The target was a glutaredoxin domain-containing protein from Sorghum bicolor: MDRMAKLASERAVVVFTASNCSMGDVVASLLNSLGVNAAVHDLDRDPRGQEMERELASRLGAGAGGRGSPAVPAVFVGGHLVGGTSRVMALHLAGELVPMLKSAGALWL

The starting design was a 78-residue minibinder: SEEFIEKLKKFARELIEEGEDLEFIVAFYFSLAKTIDKKLGKRMLEEFLEVLEEFNESNPDEKLEKIIKEVEEKIKKQ

Backbone model:
């Protein structure tokens, strides 16, 4: 099992971010405001962070010549990649984020 | 808290600079205000309005002016 998959599966909600990433901070704060204590993992502080960043950029499917989605923040719920900032915002607005969190066992009731 | 508000202001600026849809951003901030403490939520929306006004001063836009008025009115209803 690769390092990213292992880290993403160890908690109900995991956010991969960087130590000075404002969008990562807000995503984590949104989750906290909903009652979720997500595990936050800073890629710039991990020895394999660049490998994981490249993998996230590839999985998010956006990256092309500097026009792609940033690799962070990347949110995993129940070990599955949900997406980055915009996807999490869209799920929240659609009323789908909280049910997803409950299904993963991150929220009670 | 002051730290939370400043994070949300930076977030709003980043979303606008990246070209995210303004109506989507507005909807997000009003939705977020419902999930947090009411006084903090109102303050957050007032600071968000300030960010919108900053962008309109820099590059006046009719659509943004209309959104600013809508945000002002919705804040007053709280």
């Amino acid at each position: 099992m690769d390092r990213m998959a292992k880290l993403a599966s160890e908690r109900a909600v995991v956010v991969f971010t960087a130590s000075n990433c404002s969008m990562g901070d807000v995503v984590a704060s949104l989750l906290n405001s909903l009652g979720v204590n997500a595990a936050v993992h800073d890629l710039d502080r991990d020895p394999r962070g660049q490998e994981m960043e490249r993998e996230l950029a590839s999985r998010l499917g956006a990256g092309a010549g500097g026009r792609g989605s940033p690799a962070v923040p990347a949110v995993f719920v129940g070990g599955h990649l949900v997406g980055g900032t915009s996807r999490v915002m869209a799920l929240h607005l659609a009323g789908e984020l909280v049910p997803m969190l409950k299904s993963a066992g991150a929220l009670w009731l | 808290s002051e730290e939370f508000i400043e994070k949300l202001k930076k977030f709003a600026r980043e979303l606008i600079e990246e070209g995210e849809d303004l109506e989507f951003i507005v909807a997000f901030y009003f939705s977020l205000a419902k999930t947090i403490d009411k006084k903090l939520g109102k303050r957050m929306l007032e600071e968000f309005l300030e960010v919108l006004e900053e962008f309109n001063e820099s590059n006046p836009d009719e659509k943004l002016e209309k959104i600013i008025k809508e945000v002002e009115e919705k804040i007053k209803k709280q």

The site was mostly helical, with one stretch of the target running from Ser22 to Ser33 and another from Thr85 to Leu93. The binder's first helix lay mainly against the former, covering target Met23 and Val26. Its second helix reached target Leu30, Met89, Ala90 and Leu93, and binder Glu20, in the connecting loop, hydrogen-bonded to target Ser86. All structures and outcomes here came from computation, not measurement.

## Round 1: K7N, L32Y, T35S

Given K7N, L32Y and T35S, the model expected improved binding. On the second helix, Leu32 and Thr35 had only grazed the target. The larger Tyr32 packed against target Leu30 and hydrogen-bonded to its backbone, while Ser35 bonded to target Ser33. On the first helix, Asn7 touched target Asp25 less than lysine had. The second helix's new contacts plausibly explained the gain, though no substitution was isolated. This variant became the parent sequence.

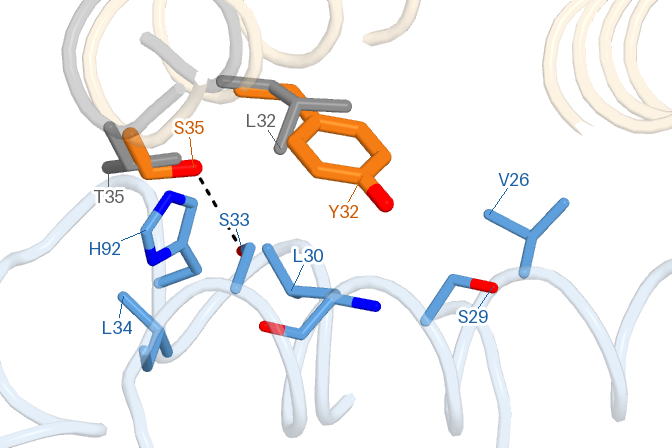
L32Y and T35S near target Leu30 and Ser33, with old side chains in gray, new ones in orange and target residues in blue. These views use one predicted model apiece and draw its polar contacts as dashes; the description keeps to bonds found in a majority of the models.

## Round 2: E18A, Y32T

The E18A, Y32T variant showed sharply reduced predicted binding and could not be placed reliably on the target. Glu18 had only brushed target Met23, whereas Tyr32 had packed on target Leu30. Short, branched threonine probably could not replace that ring, although E18A may have contributed.

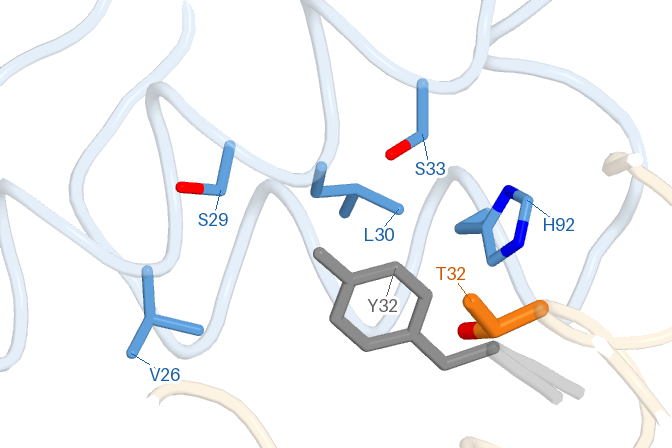
Y32T near target Ser29, Leu30 and Ser33.

## Round 3: F28W, I36L

Introduced together, F28W and I36L severely impaired predicted binding, leaving no dependable pose. Phe28 had packed against target Leu30 and Met89, where tryptophan's larger ring system may not have fitted. Ile36, in a loop, had scarcely reached target Ser33, making it the less likely cause.

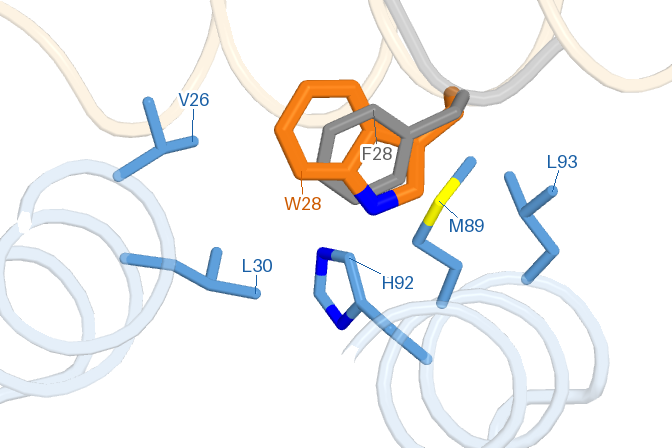
F28W near target Leu30, Met89 and His92.

## Round 4: E20N, Y32F, S35P

Given E20N, Y32F and S35P, the model expected greatly diminished binding and settled on no clear arrangement. All three parent residues had made hydrogen bonds: Glu20 to target Ser86, Tyr32 to the target Leu30 backbone and Ser35 to target Ser33. Asparagine is shorter than glutamate, phenylalanine lacks a hydroxyl, and proline can disrupt a helix, so this round alone could not assign blame.

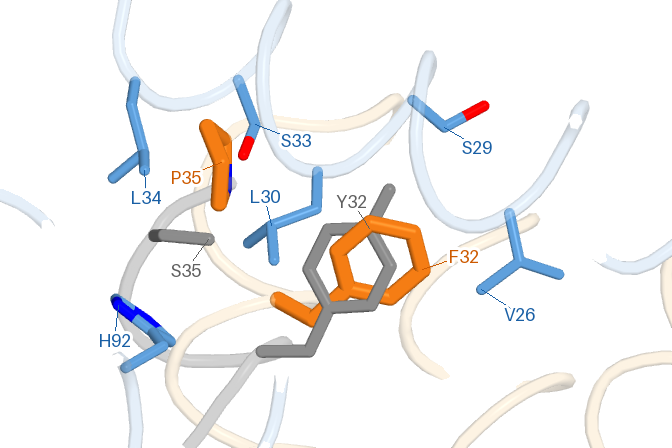
Y32F and S35P near target Leu30 and Ser33.

## Round 5: E20R, F28M

The E20R, F28M variant showed far weaker predicted binding, with its placement uncertain. Arginine reversed the charge at position 20 and was poorly suited to accept a hydrogen bond from target Ser86. Methionine put a flexible chain where a flat ring had met target Leu30 and Met89. Either could have mattered.

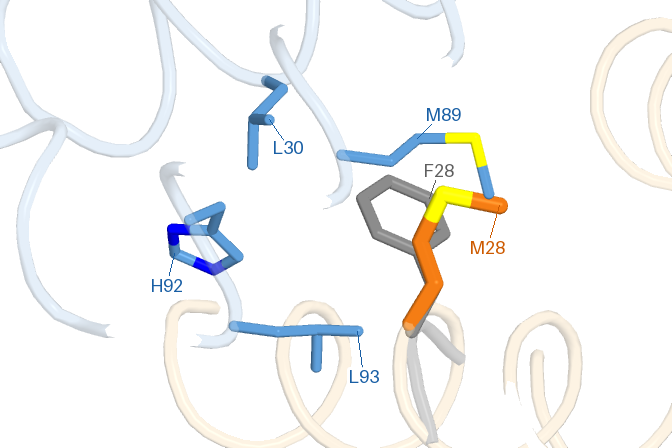
F28M near target Leu30 and Met89, with the variant overlaid on the earlier design's pose.

## Round 6: L15E, E20H

In this binder, L15E and E20H heavily impaired predicted binding, and no trustworthy complex emerged. Leu15 had lain against target Met23 and Met89, a nonpolar setting where burying a charge would probably be costly. His20 may also have failed to reproduce glutamate's bond to target Ser86.

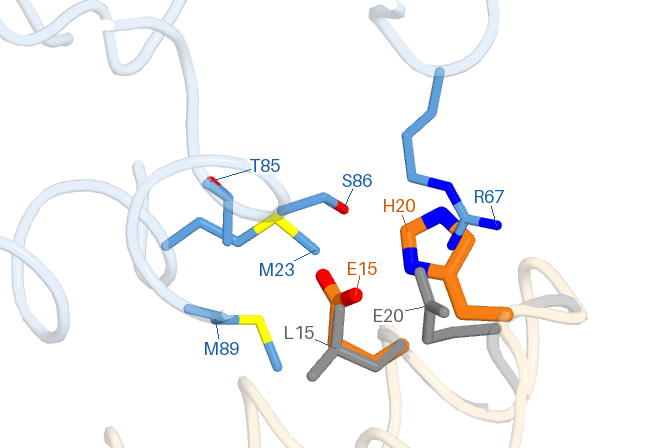
L15E and E20H near target Met23, Ser86 and Met89, with the variant overlaid on the earlier design's pose.

## Round 7: E14N, E20W, S31Q

With E14N, E20W and S31Q, the model expected much poorer binding and could not position the binder with confidence. Glu14, Glu20 and Ser31 had hydrogen-bonded to target Ser22, Ser86 and His92, respectively. Such bonds depend on distance and angle, so even polar replacements of a different length might have missed their partners, and tryptophan added considerable bulk.

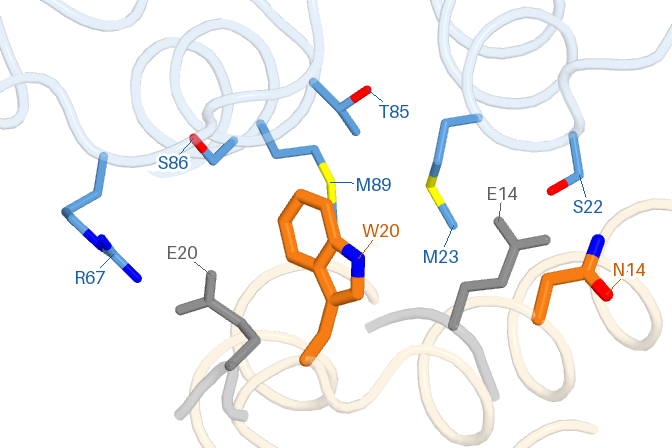
E20W and E14N near target Ser22, Met23 and Ser86.

## Round 8: F11M, F28W, I36Y

The F11M, F28W, I36Y variant showed greatly reduced predicted binding and lacked a reliable pose. Phe11 had contacted target Met23, Val26, Thr85 and Met89, and Phe28 had adjoined it on Met89, while Ile36 was peripheral. F28W had now appeared in two large losses, which cast suspicion on it without isolating it.

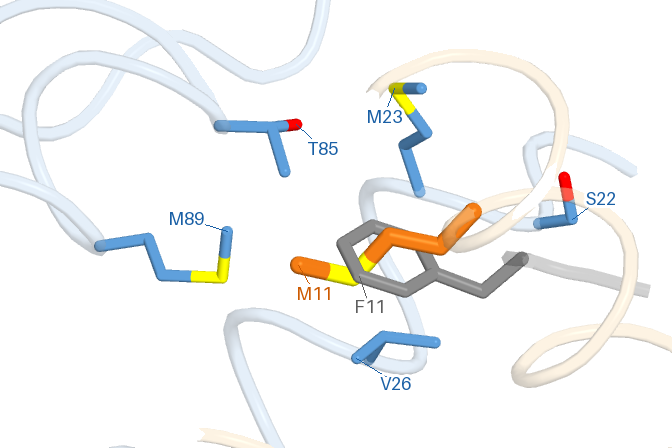
F11M near target Met23, Val26, Thr85 and Met89.

## Round 9: Y32F

Introduced alone, Y32F improved predicted binding. Removing the hydroxyl gave up the bond to the target Leu30 backbone, but the ring packed on both Ser29 and Leu30, and binder Phe4 regained contact with target Ser29. Ring packing apparently mattered more here than the hydrogen bond. The result also pointed to E20N or S35P as the trouble in round 4. This variant became the parent sequence.

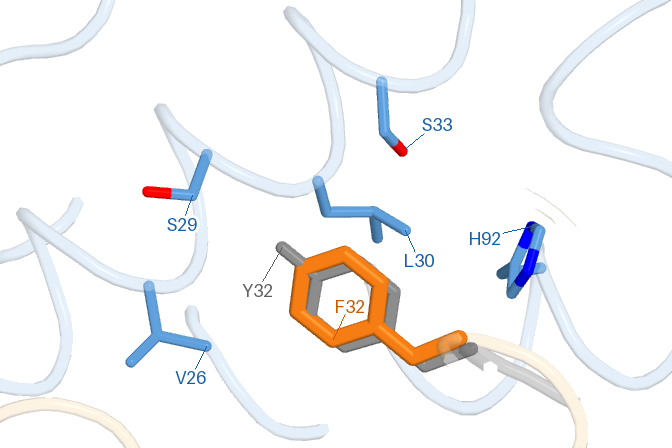
Y32F near target Val26, Ser29 and Leu30.

## Round 10: F4L, E14A, F28L

Given F4L, E14A and F28L, the model expected binding to fall steeply and offered no convincing placement. Smaller leucines replaced the rings that had covered target Ser29 (Phe4) and Leu30 and Met89 (Phe28), and alanine could not keep Glu14's bond to target Ser22. Lost packing was a reasonable, unproven explanation.

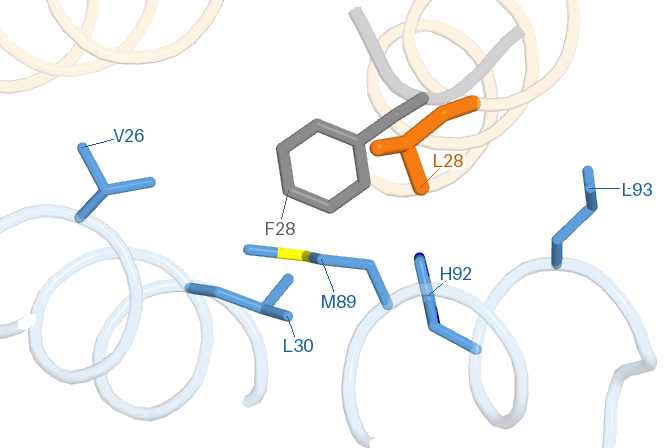
F28L near target Leu30, Met89 and His92.

## Round 11: K10V, F11V, L15Y

The K10V, F11V, L15Y variant showed much weaker predicted binding. Val10 still packed on target Ser22. Val11 contacted target Ser22, Met23 and Val26 but no longer Thr85 or Met89. Tyr15 retained leucine's contacts and added a bond to target Ser86. Binder Asn7 gained bonds to target Ser22 and Asp25, while Glu14 lost its bond to Ser22. The contacts did not readily explain the large loss, though two added valines, which favor helices poorly, may have destabilized the first helix.

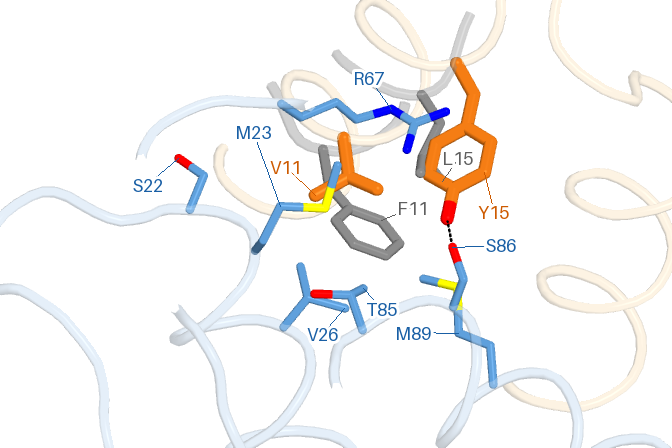
F11V and L15Y near target Met23, Val26, Ser86 and Met89.

## Round 12: K10Q, E14T, F28M

Together, K10Q, E14T and F28M badly impaired predicted binding, leaving the pose unresolved. Lys10 and Glu14 had both met target Ser22, and their replacements were shorter and uncharged. As in round 5, losing the Phe28 ring beside target Leu30 and Met89 was a plausible contributor.

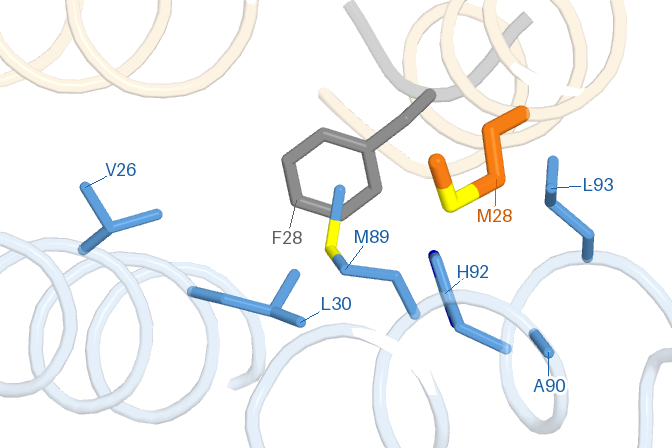
F28M near target Leu30, Met89 and Leu93.

## Round 13: E18P

Given E18P, the model expected greatly diminished binding. Glu18 had hardly touched target Met23, and Pro18 made no lasting contact. Binder Leu15 lost its packing on target Met89, while Phe28 gained contact with target Val26. Proline cannot donate a backbone hydrogen bond, so it may have distorted the end of the first helix and shifted neighboring residues.

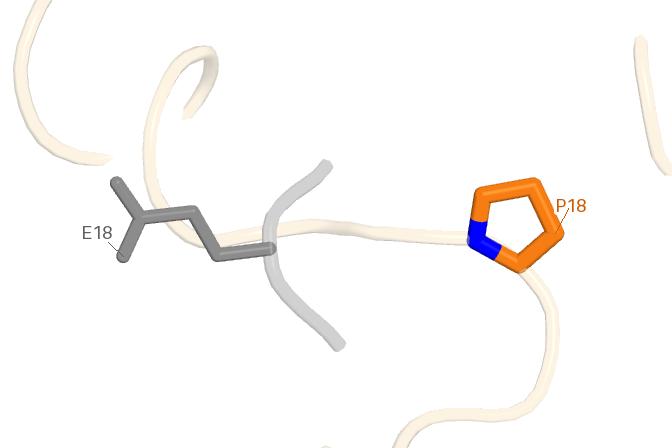
E18P, with the old binder overlaid on the new pose and no target residue near enough to be drawn.

## Round 14: L8V

The L8V variant showed essentially unchanged predicted binding. Leu8 had packed on target Val26, which the shorter valine only skimmed. That contact apparently contributed little, and the parent sequence kept leucine.

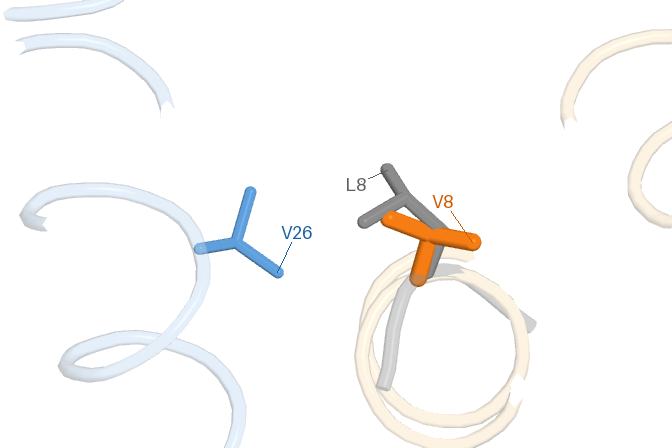
L8V beside target Val26.

## Round 15: K10R, F32L

When introduced together, K10R and F32L strongly impaired predicted binding. Arg10 packed on target Ser22 as lysine had, but Leu32 kept only target Leu30, losing Ser29. Binder Leu8 and Leu15 lost target Val26 and Met23, respectively, and Ser31 lost its bond to target His92. New contacts from binder Phe4, Asn7 and Glu14 evidently did not compensate. The ring at position 32 may have helped seat both helices, though K10R was not ruled out.

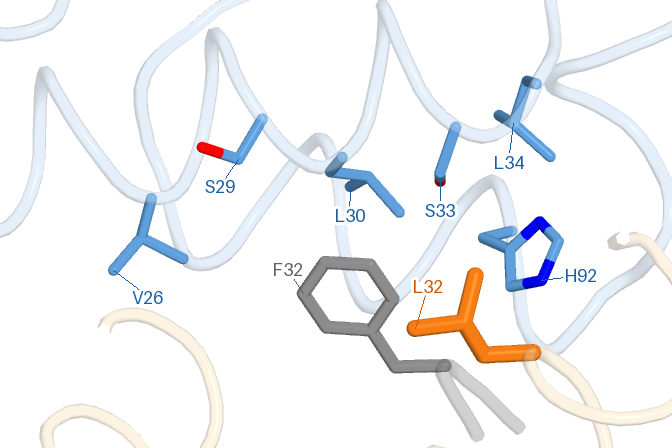
F32L near target Ser29 and Leu30.

## Round 16: F11M, E18M

Given F11M and E18M, the model expected improved binding. Met11 kept target Met23 and Val26 but gave up Thr85 and Met89, and Met18 lightly touched target Met23 and Pro70. Binder Asn7 gained packing and a hydrogen bond with target Asp25. Meanwhile, Glu14 lost its bond to target Ser22, and binder Glu3 approached the like-charged Asp25. Flexible methionine may have let the first helix settle better, but neither substitution could be credited separately. This variant became the parent sequence.

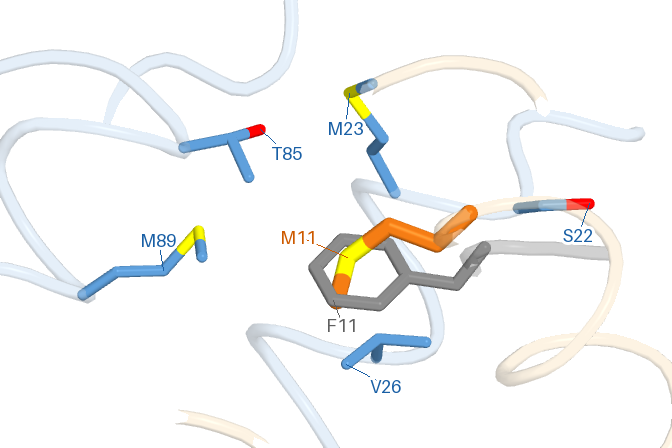
F11M near target Met23, Val26, Thr85 and Met89.

## Round 17: N7K, K10G, V26A

The N7K, K10G, V26A variant showed steeply reduced predicted binding. Lys7 formed a salt bridge with target Asp25 in place of asparagine's hydrogen bonds to Ser22 and Asp25, and Gly10 all but lost target Ser22. Binder Ser35 lost its bond to target Ser33, although the Glu3 charge conflict disappeared. The binder's own position 26 had no persistent target contact either way. Glycine may have loosened the first helix, and alanine may have weakened the binder's internal packing.

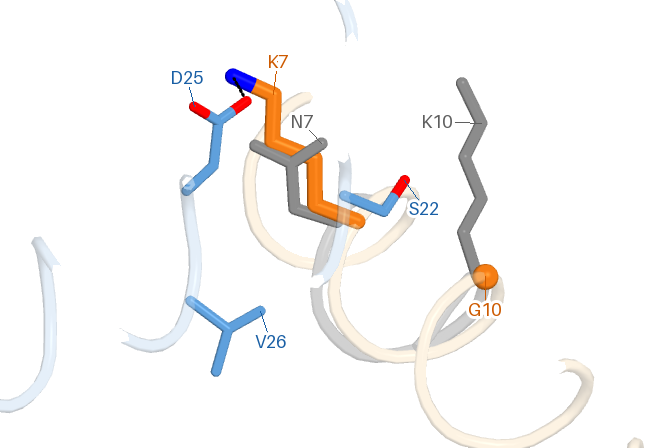
N7K and K10G near target Ser22, Asp25 and Val26.

## Round 18: K74R

In this binder, K74R had no appreciable effect on predicted binding. Neither side chain, on the fourth helix, made sustained contact with the target, and the charge was preserved. The parent sequence kept lysine.

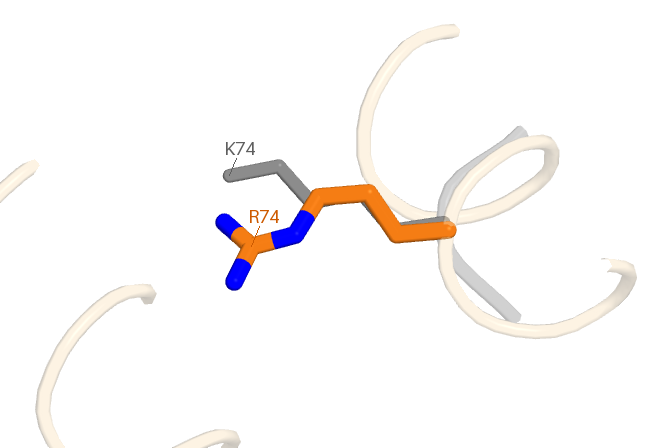
K74R, with no target residue near enough to be drawn.

## Round 19: M11F, E14L, E20L

Given M11F, E14L and E20L, the model expected far poorer binding and found no credible pose. Met11 had packed on target Met23 and Val26, but earlier parents had accommodated phenylalanine there, and Glu14 now only grazed target Ser22 and Met23. The likeliest cause was therefore E20L, whose nonpolar side chain could not bond to target Ser86, though it was not tested alone.

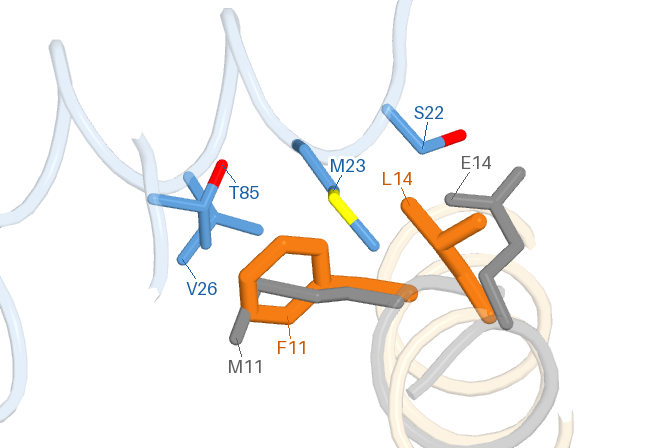
M11F and E14L near target Ser22, Met23 and Val26, with the variant overlaid on the earlier design's pose.

## What the predictions favored

The best design came from round 16 and carried K7N, F11M, E18M, L32F and T35S relative to the start. Its predicted binding was far better, and its interface was modelled with confidence.

Its sequence was: SEEFIENLKKMARELIEMGEDLEFIVAFYFSFAKSIDKKLGKRMLEEFLEVLEEFNESNPDEKLEKIIKEVEEKIKKQ

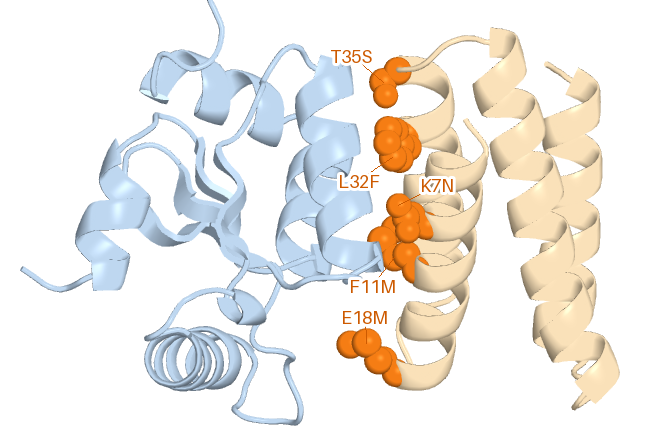
The whole final complex, with the target in pale blue, the binder in pale orange and side chains that differ from the start as orange spheres.

The predictions favored a nonpolar center. Binder Met11 and Leu15 covered target Met23, Val26 and Met89, while Phe24, Ala27 and Phe28 covered the patch formed by Leu30, Met89, Ala90 and Leu93. The clearest preference was at position 32, where phenylalanine, against target Val26, Ser29 and Leu30, outperformed tyrosine, and variants with smaller residues fared poorly.

Around this center, the favored design placed hydrogen-bonding side chains: binder Asn7 to target Ser22 and Asp25, Glu20 to Ser86, Ser31 to His92 and Ser35 to Ser33. Every variant that replaced Glu20 or Phe28 lost its reliable pose, so both seemed worth keeping, although neither was changed alone. Positions 8 and 74 tolerated conservative substitutions, and Glu14's hydrogen bond appeared dispensable.

The predictions argued most directly against proline at position 18. More tentatively, they disfavored a charge at position 15, proline at 35, and glycine or several valines in the first helix. An added hydrogen bond or salt bridge did not by itself ensure better predicted binding.